# Shaping a minibinder against an NlpC/P60 protein

The target is an NlpC/P60 domain-containing protein from Novosphingobium guangzhouense. Its site consists mostly of loops, where arginines lie among nonpolar side chains.

Target sequence: MTAPMTGADLAAAALGLLGTPFRLHGREPGIALDCVGVIEAAFVRAGRAVHLANGYPLRNRAVPDDWLDPARLGMEVVDDALAPGDLLMVRPSPCQLHLALVVCPASVVHAHAGLRRVVRGTLPPEWPRLRHWRIISNPGN

Starting binder, 82 residues: EDIFDKAERLYDKIEKAFEKVLKSSGSEKKKNKEELKNAMLEFYKGMGKSVNLERLDEFINDVDKVYDNKEDVAYEAVSFYQ

All structures and binding effects here are inferred by computation rather than observed. Each mutant is compared with the parent, the best design so far. Changed residues are always the binder's, and the partners they touch are the target's.

## The faces of helices 1 and 4

In binder helix 1, Glu8 forms salt bridges with target Arg59 and Arg61, while Tyr11 packs against Arg59 and Cys95. How would binding shift with p.Glu8Met + p.Tyr11Leu?

It would probably weaken greatly. Both new side chains touch only Arg59, and nonpolar groups likely cannot replace the lost charge pairing.

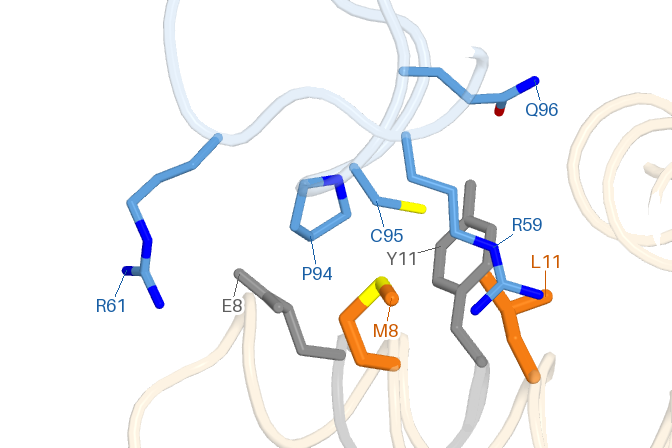
The p.Glu8Met + p.Tyr11Leu changes near Arg59, Arg61 and Cys95, with old side chains gray, new ones orange and target residues blue. In every panel, a dashed line is a polar contact in that particular model; the description keeps to bonds found in a majority of the models.

In helix 4, Asp72 touches target Leu24 and hydrogen-bonds to His25, while Glu76 touches Leu24 and pairs with Arg116. Does p.Asp72Glu + p.Glu76Ile make a weaker binder?

No, it is predicted to be stronger, and it becomes the parent. Glu72 pairs with Arg23 and hydrogen-bonds to the Leu24 backbone, while Ile76 packs against Phe22, Ala113 and Arg116. The longer acid and the nonpolar packing may both help.

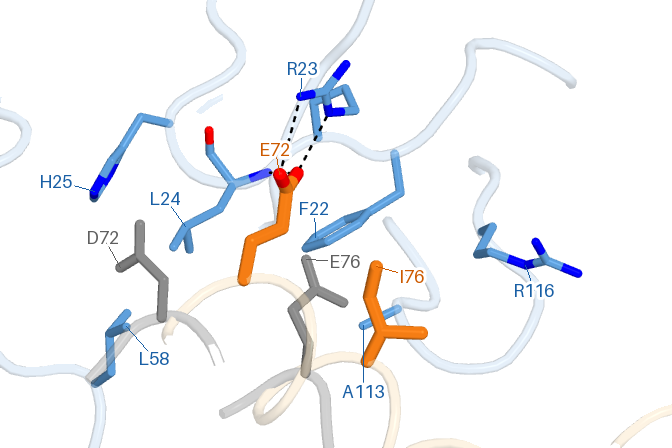
The p.Asp72Glu + p.Glu76Ile changes near Phe22, Arg23, Leu24 and Arg116.

Binder Tyr11 rests on Arg59 and Cys95, and Tyr75 on Phe22, Gln96 and Ala113. Imagine p.Tyr11Trp + p.Tyr75Ser: how would affinity compare?

Predicted affinity is much lower. Trp11 adds contacts with Leu58 and Gln96, but Ser75 makes only a backbone hydrogen bond with Gln96. Removing its ring may leave a gap.

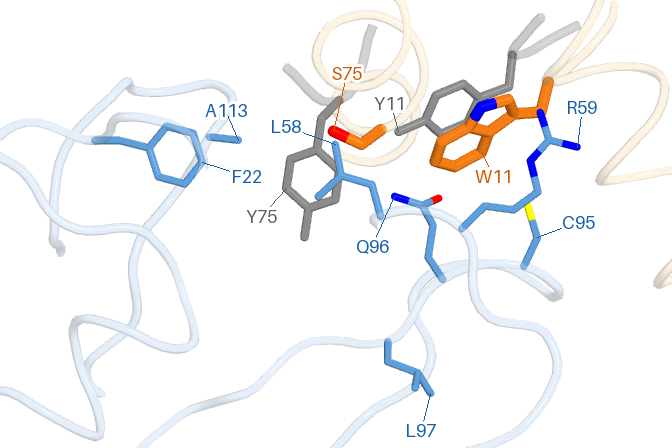
The p.Tyr11Trp + p.Tyr75Ser changes near Phe22, Arg59, Gln96 and Ala113.

Binder Phe4 lies against Arg61 and Pro94, and Glu15 pairs with Arg59. What would p.Phe4Ile + p.Glu15Asp do to binding?

It would likely weaken sharply. Both replacements keep the same partners, so their own contacts do not explain the drop.

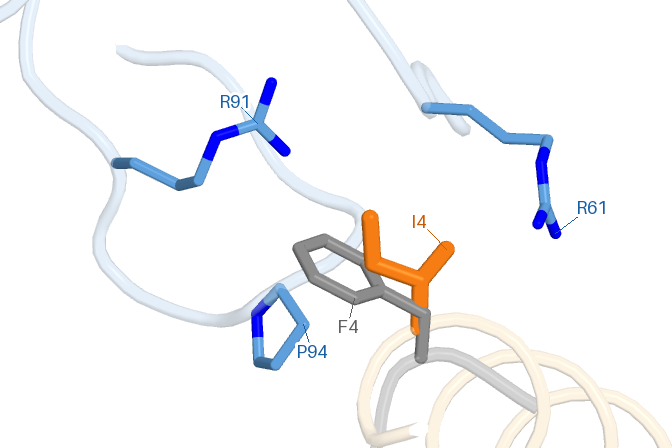
The p.Phe4Ile change near Arg61, Arg91 and Pro94.

Binder Gln82 hydrogen-bonds to Gln96 and touches Trp127, while Tyr11 meets Arg59 and Cys95. Would p.Tyr11Trp + p.Gln82Val weaken the binder?

No, the two are predicted to be about equivalent, so the parent stays. Trp11 adds Gln96 to its partners, and Val82 has no lasting contact. Since tryptophan is tolerated here, serine at 75 probably caused the earlier loss.

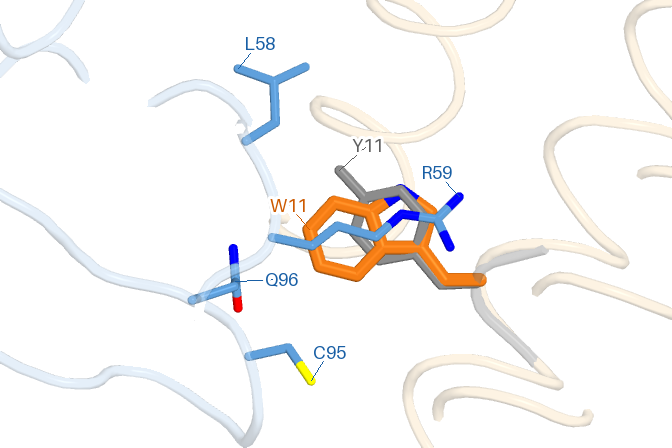
The p.Tyr11Trp change near Arg59, Cys95 and Gln96.

## Around target Gln96 and Pro92

Binder Asp2 only grazes Arg61, whereas Tyr75 nestles among Phe22, Gln96 and Ala113. How would affinity compare after p.Asp2Ser + p.Tyr75Asp?

It is expected to be lower. Ser2 remains peripheral, and Asp75 hardly reaches the ring's former partners. As with serine, a small polar side chain seems unable to fill this space.

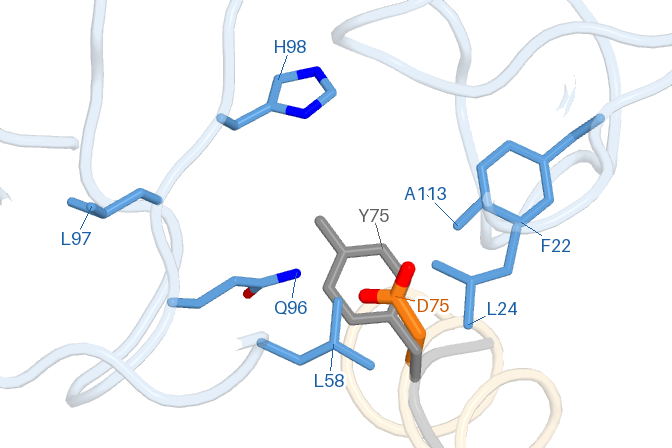
The p.Tyr75Asp change near Phe22, Leu24, Gln96 and Ala113.

In the binder's loops, Tyr67 leans on Arg23 and Tyr81 hydrogen-bonds to the Pro92 backbone. How would binding respond to p.Tyr67Lys + p.Tyr81Asn?

It would probably weaken. Lys67 brings a positive charge close to Arg23, and Asn81 loses the hydrogen bond. Either could be responsible.

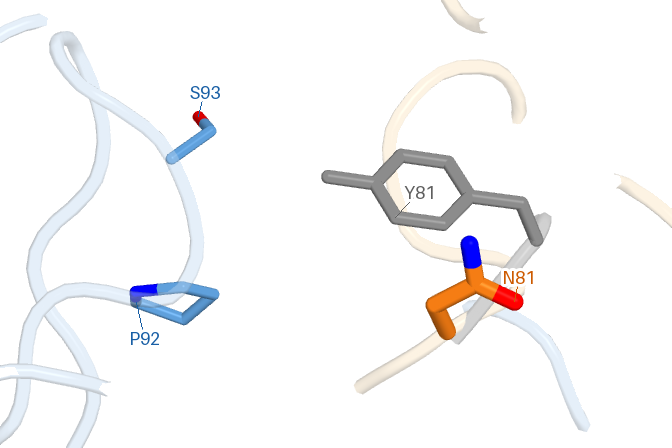
The p.Tyr81Asn change near Pro92 and Ser93.

Binder Lys49 pairs with Glu126, and Gln82 contacts Gln96 and Trp127. Is p.Lys49Arg + p.Gln82Met a weaker binder?

Yes, according to the prediction. Arg49 trades the salt bridge for a hydrogen bond to the Pro92 backbone, and Met82 finds no stable partner. Val82 also lost its contacts without an overall penalty, which casts some suspicion on Arg49.

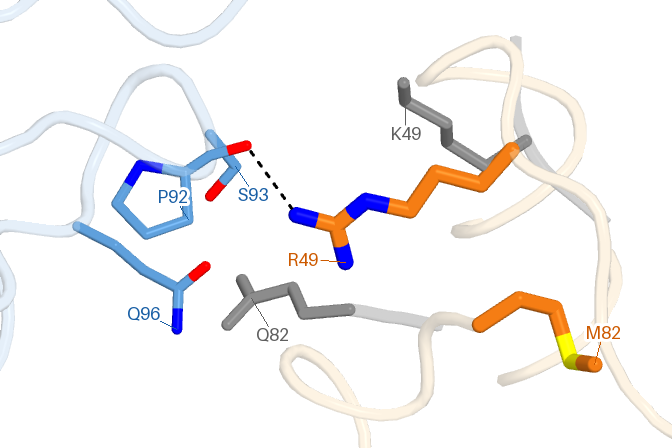
The p.Lys49Arg + p.Gln82Met changes near Pro92, Ser93 and Gln96, with the old binder laid onto the new pose.

## Target Arg59 and the Phe22–Leu24 loop

In this parent, Glu8 scarcely reaches Arg59, while Tyr11 packs against Arg59 and Cys95. Picture p.Glu8Asp + p.Tyr11Glu: where would its affinity stand?

It is predicted to be higher, and this mutant becomes the parent. Asp8 makes a salt bridge and a backbone hydrogen bond with Arg59. Glu11 keeps the tyrosine's packing partners and also pairs with Arg59. Surrounding this arginine with acids plausibly helps, though the two contributions cannot be separated.

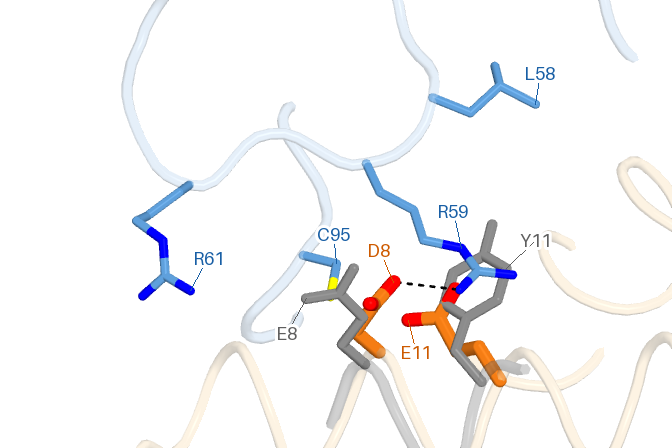
The p.Glu8Asp + p.Tyr11Glu changes near Arg59, Arg61 and Cys95.

Binder Phe4 now touches Arg59, Asn60, Arg61 and Cys95, and Glu11 touches Cys95 and pairs with Arg59. How would binding shift with p.Phe4Tyr + p.Glu11Gln?

It would likely weaken a great deal. Tyr4 leaves Arg59 and Asn60 for Pro94, while neutral Gln11 loses the salt bridge and Cys95. The displaced ring and missing charge may both matter.

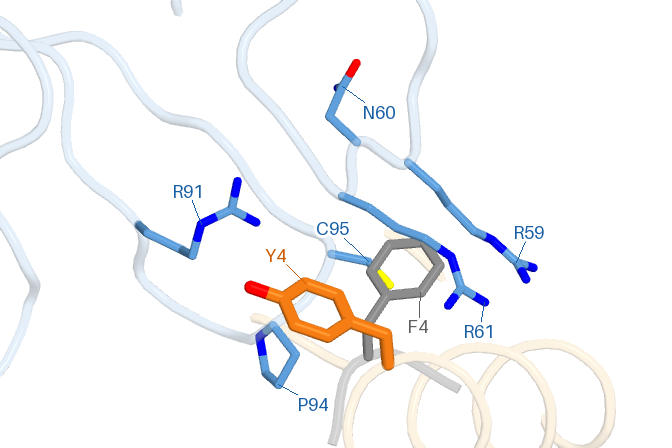
The p.Phe4Tyr change near Arg59, Asn60, Arg61, Pro94 and Cys95.

Phe59, in binder helix 3, just brushes Arg116, while Glu72 pairs with Arg23 and bonds to the Leu24 backbone. Does p.Phe59Ile + p.Glu72Asp weaken the binder?

Yes, the modelled loss is large. Asp72 holds Leu24 but loses Arg23, probably because it is too short. Ile59 makes little contact, though it might alter the binder's own packing.

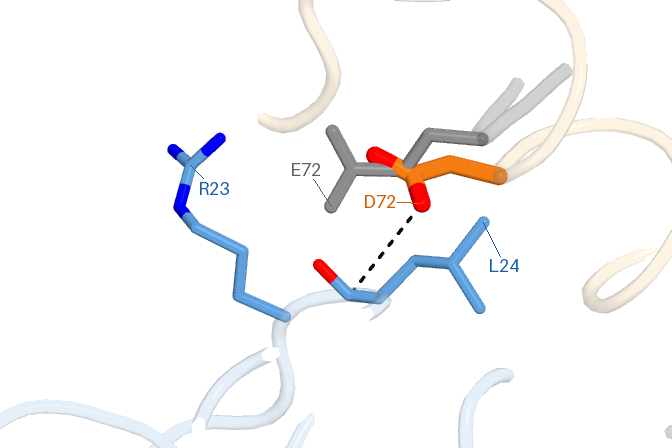
The p.Glu72Asp change near Arg23 and Leu24.

Binder Asp12 pairs with Arg59, and Phe4 spans Arg59 to Arg61 and Cys95. What affinity would p.Phe4Ile + p.Asp12Lys have?

It is expected to fall below the parent's. Ile4 keeps only Arg61, and Lys12 loses the salt bridge. Reduced packing and a reversed charge are both plausible causes.

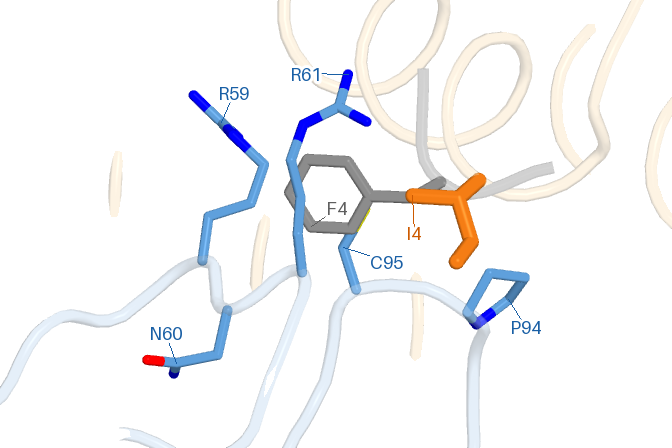
The p.Phe4Ile change near Arg59, Asn60, Arg61 and Cys95.

Binder Ile76 sits against Phe22, Ala113 and Arg116, which binder Phe59 also grazes. Which way would p.Phe59Met + p.Ile76Leu move binding?

It would probably become far weaker. Leu76 touches only Gly114, and Met59 has no persistent contact. Shape may matter at 76 beyond being nonpolar, but both mutants that replace binder Phe59 fare poorly, so that ring could matter too.

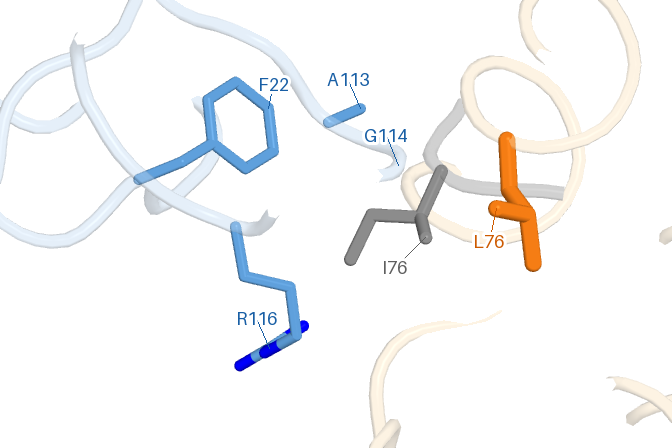
The p.Ile76Leu change near Phe22, Ala113, Gly114 and Arg116.

Binder Asp12 and Glu72 form salt bridges with Arg59 and Arg23, respectively. Would p.Asp12His + p.Glu72Arg be a weaker binder?

Yes, it is predicted to be much weaker. Both bridges disappear, and Arg72 lies near target Arg59. Binder Glu11 also loses that arginine, so repulsion may be disturbing the acidic cluster.

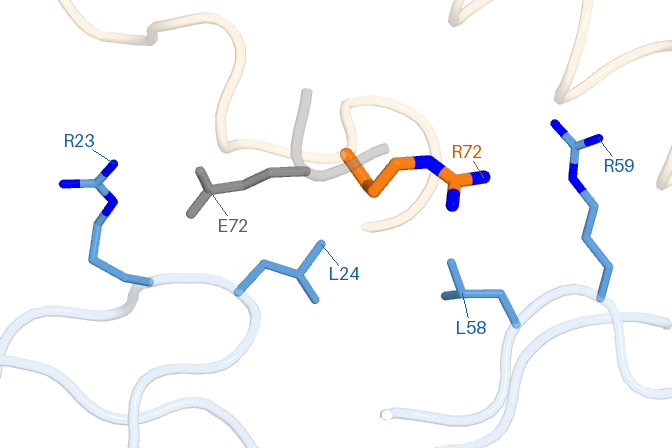
The p.Glu72Arg change near Arg23, Leu24 and Arg59.

## Beside target Gly114 and Leu58

Binder Arg55 hydrogen-bonds to the backbone of Gly114, a residue Phe80 only skims. How would the affinity of p.Arg55Lys + p.Phe80Glu compare?

The computed affinity is lower. Lys55 loses the bond, perhaps for want of arginine's reach, while Glu80 stays marginal. Neither change is tested alone.

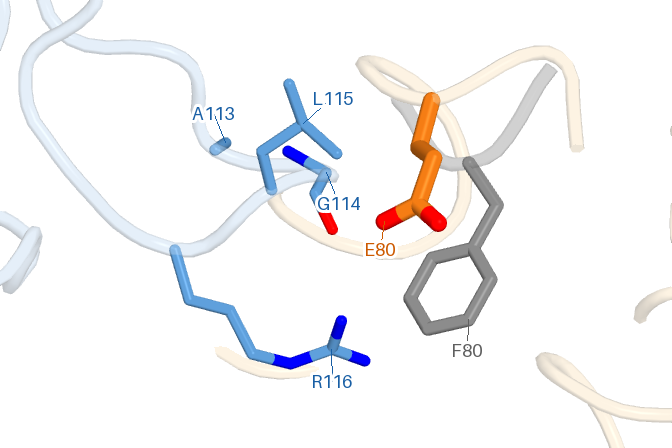
The p.Phe80Glu change near Ala113, Gly114, Leu115 and Arg116.

Binder Glu11 pairs with Arg59 and touches Cys95, while Glu71 rests on Leu58. How would binding shift with p.Glu11Pro + p.Glu71Lys?

It would likely weaken severely. Pro11 loses the salt bridge and may distort helix 1, while Lys71 keeps Leu58 but puts a like charge beside Arg59.

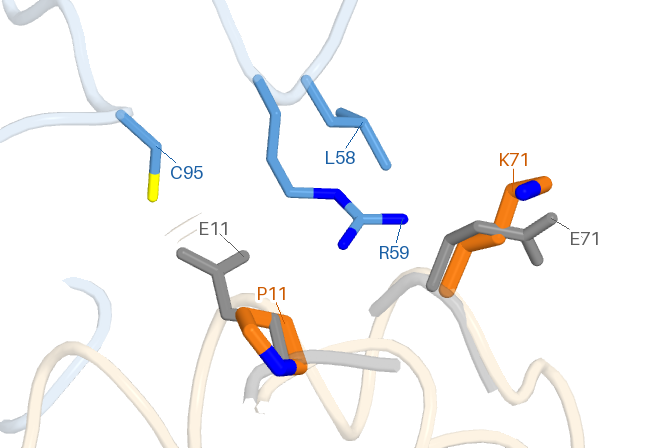
The p.Glu11Pro + p.Glu71Lys changes near Leu58, Arg59 and Cys95.

## The whole interface

The best design carries p.Glu8Asp + p.Tyr11Glu + p.Asp72Glu + p.Glu76Ile. It is predicted to bind far better than the starting binder, with a confidently modelled interface.

Final binder: EDIFDKADRLEDKIEKAFEKVLKSSGSEKKKNKEELKNAMLEFYKGMGKSVNLERLDEFINDVDKVYDNKEEVAYIAVSFYQ

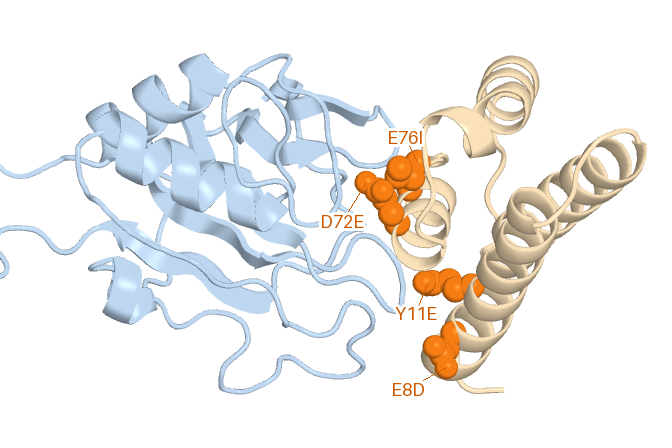
The final complex, with the target pale blue, the binder pale orange and side chains that differ from the start as orange spheres.

The predictions favor an acidic helix 1, with Asp8, Glu11, Asp12 and Glu15 around target Arg59, Asp2 and Asp5 at target Arg61, and phenylalanine at 4 packing between them. In helix 4, they favor glutamate at 72 to reach target Arg23, tyrosine at 75 against Phe22 and Gln96, and isoleucine at 76 against Phe22, Ala113 and Arg116. Binder Arg55, Phe59 and Tyr67 also appear worth keeping, while position 82 seems more forgiving.

They disfavor positive charges near target Arg23 or Arg59, removing acids from the helix 1 cluster, proline within that helix and small polar residues at 75. Because the changes come in pairs, these single-position preferences remain inferences.